# Designing an antibody Fv against an archaeal nucleotidyltransferase domain

The target is a nucleotidyltransferase domain-containing protein from a Thermoprotei archaeon, possibly just one domain of it.

Target sequence: MRLQSTFRYYKLSKEEKERLIKRLNSILREHEEILLAVLYGSFIELDQFRDIDIAVYIPRYDLNALFSISNILEESLQYPVDITPLQEIPPEQRLRLLTHGLIIIERIPGLYEALIKQSLDEITLMNMSGNV

Starting Fv, numbered sequentially along its heavy (H:) and light (L:) chains: VH: QVQLQQSDAELVKPGASVKISCKASGYTFTDYLIHWAKQKPEQGLEWIGYINPDTGTTKYNEKFKGKATLTADKSSSTAYMQLNSLTSEDSAVYFCKRENPGHWGQGTTLTVSS VL: DIQMTQSPASLSVSVGETVTITCRASENIYNYLAWYQQKQGKSPQLLVYAASFLADGVPSRFSGSGSGTQYSLKINSLQSEDFGSYYCQHYVRYPHTFGGGTRLEIK

Every structure and binding outcome here is a computer prediction, not a measurement.

## The light chain and the loops around P59 and I108

The first variant combines H:Y50Q/L:Y30N/L:Y32R, replacing three tyrosines. H:Y50 rests against the target's E30 (target residues carry no prefix), and L:Y30 against P59 and R60. L:Y32 hydrogen-bonds to the backbone of E33 and lies across E33, L35 and P59.

The predicted consequence is that binding worsens sharply, and the complex no longer settles into a reliable arrangement. Trading broad rings for flexible polar side chains probably costs packing, but the blame cannot be assigned to any one edit.

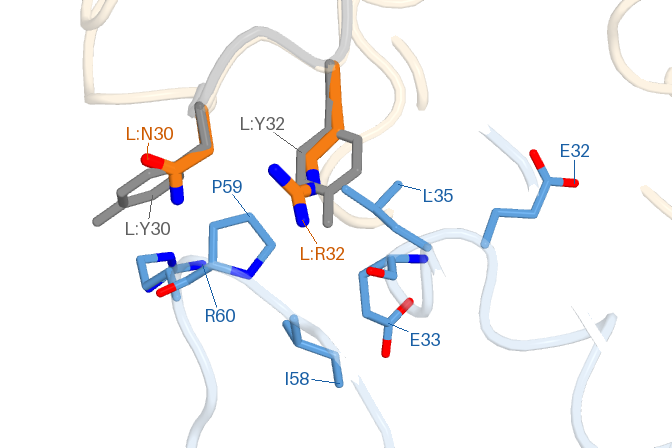
L:Y32R and L:Y30N near the target's E33, L35, P59 and R60, overlaid on the earlier pose, with old side chains gray, new ones orange and target residues blue. Only one of the repeated predictions is pictured each time, with dashes for its possible hydrogen bonds; the text counts only contacts that most of the models share.

Next comes L:F53M, in CDR-L2, where the phenylalanine sits against I108. Relative to the starting design, this edit makes the Fv a much poorer predicted binder. The methionine's contacts cannot be read with confidence. It is still hydrophobic, but in this setting a flexible chain may cover I108 less well than a rigid ring.

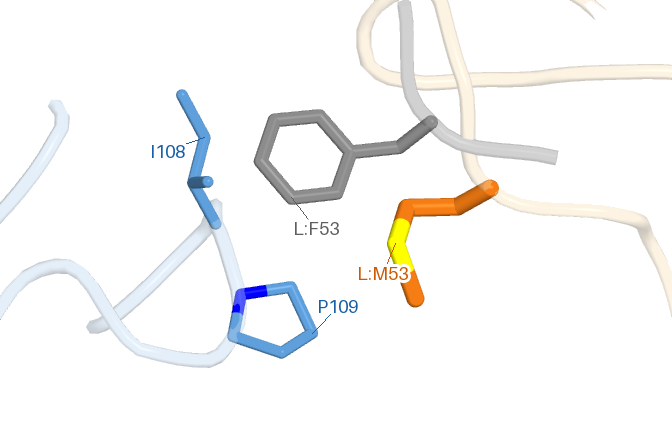
L:F53M beside the target's I108 and P109.

L:Y49F removes the hydroxyl from a framework tyrosine that leans on P109. This pushes predicted binding far downward and leaves the Fv's placement uncertain. The contacts do not explain it, since phenylalanine keeps the ring and the hydroxyl has no evident partner on the target.

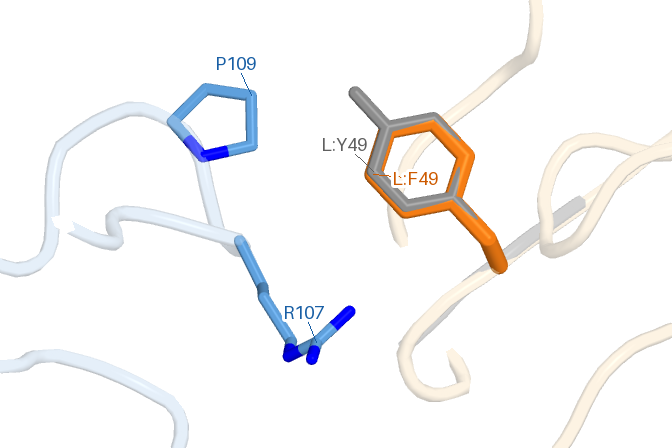
L:Y49F near the target's R107 and P109, overlaid on the earlier pose.

## The heavy chain at E32 and the target helix

H:N100D adds a negative charge to CDR-H3, where the asparagine only grazes E32 and R107. The edit makes computed binding much weaker, with no dependable structure to inspect. A likely cause is crowding of like charges: the neighboring H:E99 already sits close to E32, and another carboxylate could cost more than it gains from R107.

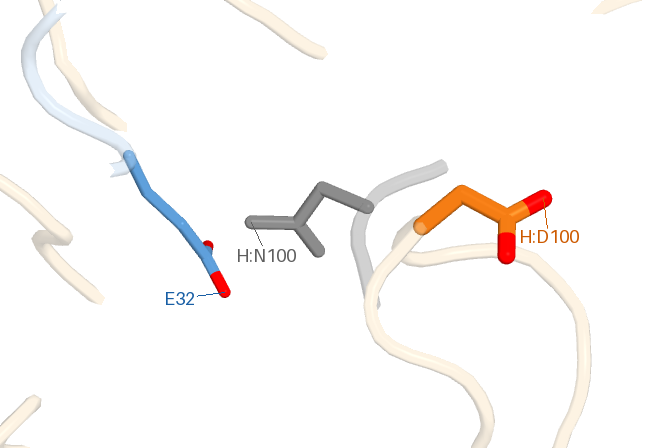
H:N100D near the target's E32, overlaid on the earlier pose.

The next variant is H:T30D/H:H35N/H:D54H. H:T30 brushes K22 on the target helix, H:H35 hydrogen-bonds to E32, and H:D54 nestles against S26 and hydrogen-bonds to it.

Here predicted binding worsens greatly, and no clear binding mode emerges. The shorter asparagine may fall short of E32, or the histidine may fit badly beside S26. With the edits made together, these possibilities cannot be separated.

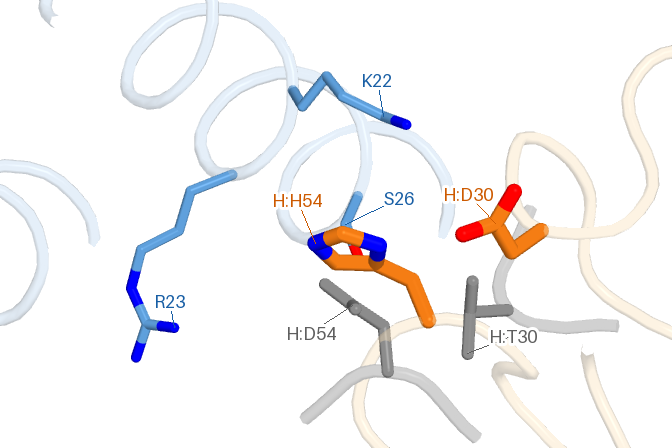
H:D54H and H:T30D alongside the target's K22, R23 and S26.

## The E33 backbone

L:Y32F takes only the hydroxyl from the tyrosine that bonds to the E33 backbone and covers E33, L35 and P59. Against the starting design, still the best so far, the result is a far poorer predicted binder whose position on the target is unresolved. Phenylalanine offers the same ring but cannot make the hydrogen bond, which suggests that this bond helps fix the light chain in place.

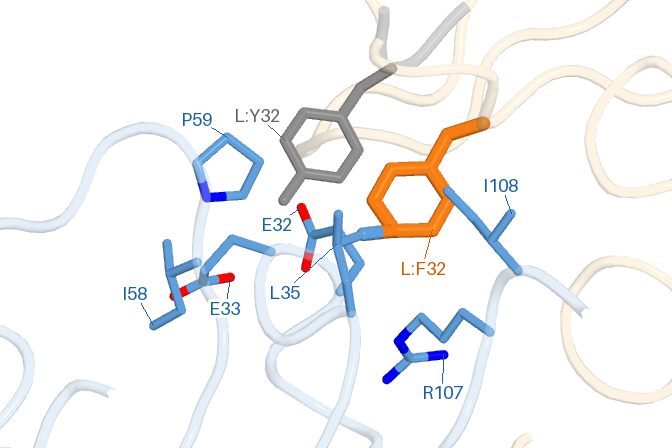
L:Y32F among the target's E33, L35, P59 and neighboring residues.

## CDR-H2 along the helix

H:T55I replaces a threonine that hydrogen-bonds to E30. The edit pushes predicted binding upward, and it is carried forward in the new best design.

The isoleucine lies against R23, and H:Y50 gains a hydrogen bond to E30. Meanwhile, H:T57 stops packing against E30, and L:Y30 and L:Y32 lose touch with P59. The threonine's bond is probably expendable because E30 has other partners, while isoleucine can make use of the nonpolar stretch of the arginine side chain.

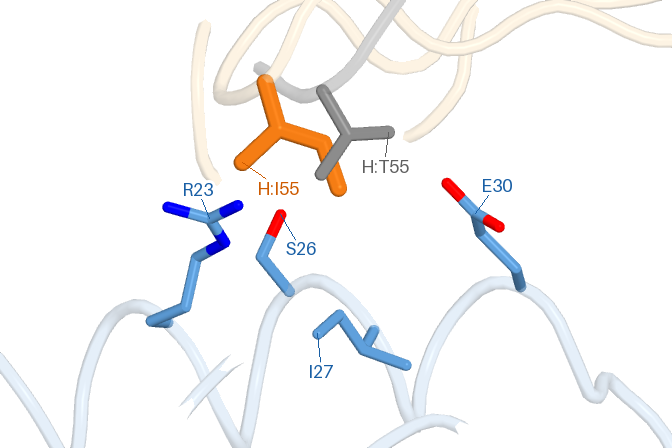
H:T55I beside the target's R23, S26, I27 and E30.

## The charged center

H:E99G strips the side chain from a CDR-H3 glutamate that forms salt bridges with R29 and R107, though it also lies near the like-charged E32. This makes modelled binding much weaker than in the best design so far, and the docking becomes unreliable. The salt bridges seem to be worth more than any relief from repulsion, and glycine may also loosen the loop.

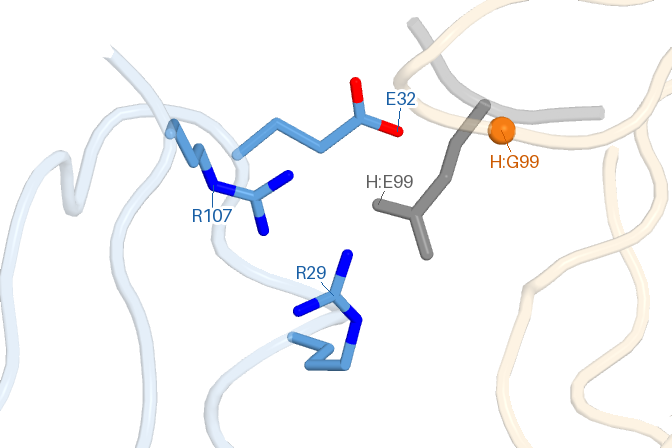
H:E99G near the target's R29, E32 and R107, overlaid on the earlier pose.

## S26 and the loops from E32 to R60

H:D54T/L:Y30M/L:Y32K alters both ends of the interface. H:D54 touches and hydrogen-bonds to S26, L:Y30 rests on R60, and L:Y32 holds the E33 backbone while contacting E33 and L35.

Binding is predicted to worsen severely, without a trustworthy picture of the complex. Losing L:Y32 is a plausible cause, given the phenylalanine result, but the other edits could contribute.

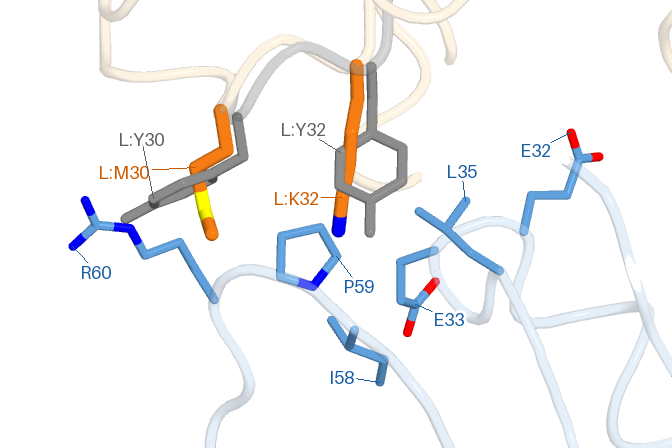
L:Y32K and L:Y30M near the target's E33, L35, P59 and R60, overlaid on the earlier pose.

H:H35K puts a lysine in place of the CDR-H1 histidine that hydrogen-bonds to E32. Relative to the best design so far, it makes the Fv a poorer predicted binder.

The lysine does form a salt bridge with E32, so pairing opposite charges is not enough. Position H:35 usually lies partly buried near the junction of the two chains, where a compact ring may fit better than a long, charged side chain that must shed its water.

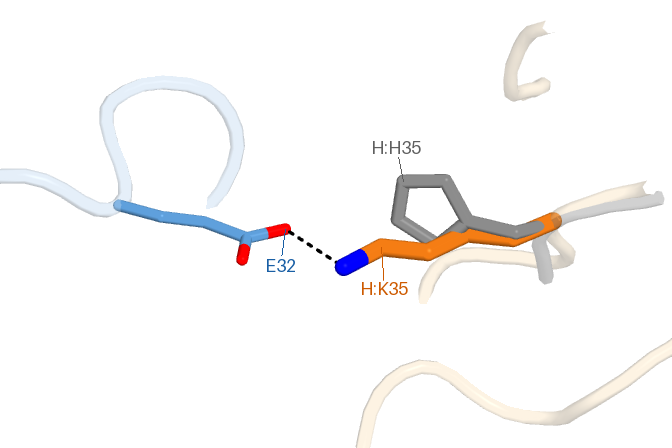
H:H35K next to the target's E32.

In CDR-L3, L:Y94R replaces a tyrosine that hydrogen-bonds to the backbone of E30. This drives computed binding steeply downward.

The arginine keeps that backbone bond. Elsewhere, H:D54 gains a salt bridge with K22 and L:Y32 returns to P59, while H:I55 comes away from R23. These shifts do not readily account for so large a drop. The tyrosine's shape may matter as much as its bond, or a second positive charge beside L:R93 may be unwelcome.

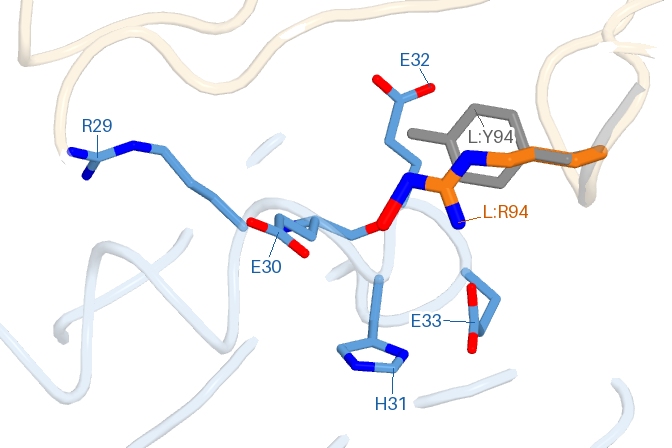
L:Y94R near the target's R29, E30 and E32, with the old binder overlaid on the new pose.

## E30 and the patch around I108

The next variant is H:T57S/L:N31I/L:F53M. H:T57 hydrogen-bonds to E30, L:N31 has no lasting contact with the target, and L:F53 sits against I108. Together, the edits make predicted binding stronger, and all three join H:T55I in the best design so far.

The serine preserves the bond to E30, and the methionine keeps the contact with I108. L:A50 is seen against I108 too, as it was at the start. The new L:I31 lightly touches L35, P59 and I108, so it may help fill out a hydrophobic patch, although no variant tests it alone.

Recall that L:F53M by itself was strongly unfavorable in the starting design. Its effect appears to depend on the surrounding sequence, and this gain does not show that methionine is preferable to phenylalanine.

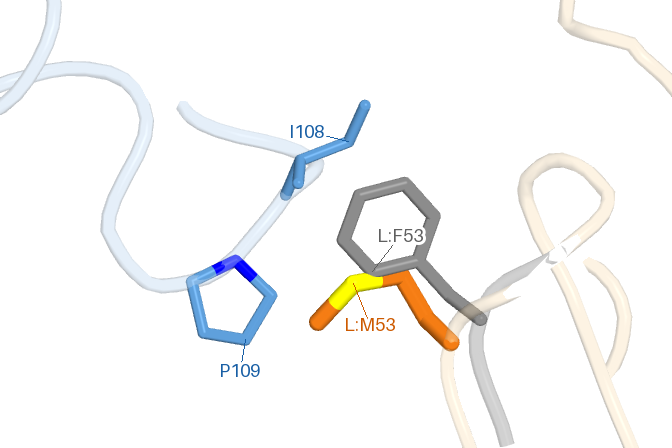
L:F53M at the target's I108 and P109.

## CDR-L1 against P59, R60 and E33

L:Y30T shrinks a tyrosine whose contact at this stage is with R60. Predicted binding improves, and the edit is kept.

The threonine touches both P59 and R60, and nearby L:N28 now meets R60 as well. A small, branched side chain may let CDR-L1 settle closer to this target loop. The earlier asparagine and methionine at this position both came with the loss of L:Y32, so they say little about what L:30 itself tolerates.

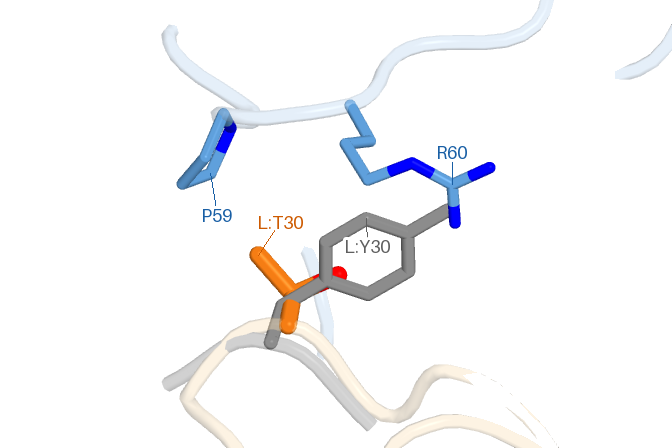
L:Y30T against the target's P59 and R60.

L:Y32L puts an aliphatic side chain in place of the tyrosine that contacts E33 and L35 and bonds to the E33 backbone. Compared with the best design so far, the variant is a poorer predicted binder.

Leucine still fits against E33 and L35, and L:H96 picks up a contact with E32, but the backbone hydrogen bond is gone. As with phenylalanine, hydrophobic contact seems unable to replace it. The drop is smaller this time, though the surrounding sequence also differs.

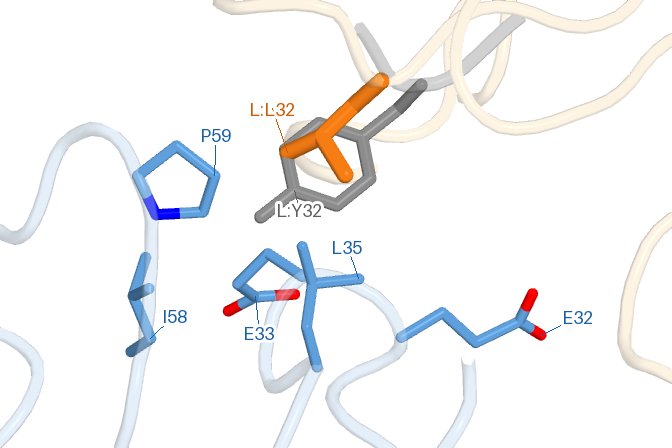
L:Y32L near the target's E33, L35 and P59.

## The whole interface

The best design overall carries H:T55I/H:T57S/L:Y30T/L:N31I/L:F53M. It is predicted to bind far better than the starting Fv, with a confidently modelled interface.

Final sequence: VH: QVQLQQSDAELVKPGASVKISCKASGYTFTDYLIHWAKQKPEQGLEWIGYINPDIGSTKYNEKFKGKATLTADKSSSTAYMQLNSLTSEDSAVYFCKRENPGHWGQGTTLTVSS VL: DIQMTQSPASLSVSVGETVTITCRASENITIYLAWYQQKQGKSPQLLVYAASMLADGVPSRFSGSGSGTQYSLKINSLQSEDFGSYYCQHYVRYPHTFGGGTRLEIK

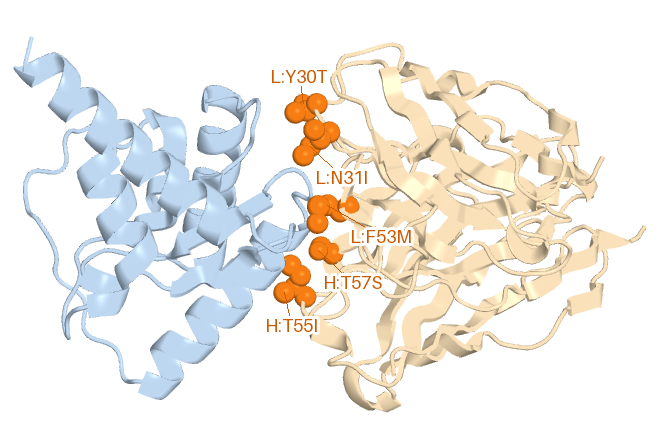
The final complex, with the target pale blue, the binder pale orange and side chains that differ from the start shown as orange spheres.

At the center, the predictions favor precisely placed polar groups: a glutamate at H:99 for R29 and R107, a histidine at H:35 for E32, and tyrosines at L:32 and L:94 for the backbones of E33 and E30. Along the helix, the best design surrounds the E30 side chain with hydrogen bonds from H:Y50, H:N52 and H:S57. H:N52 and H:D54 hold S26, while H:T30 and H:D31 engage K22.

At the edges, the predictions favor close packing, with a branched hydrophobic residue at H:55 against R23 and a small threonine at L:30 against P59 and R60. I108 and P109 take nonpolar partners, here L:A50 and L:M53, though the methionine fares well only alongside other edits.

The predictions argue against removing the hydroxyl from L:Y32 or L:Y49, giving up the H:E99 salt bridges, adding an acid at H:100, or placing long basic side chains at H:35 or L:94.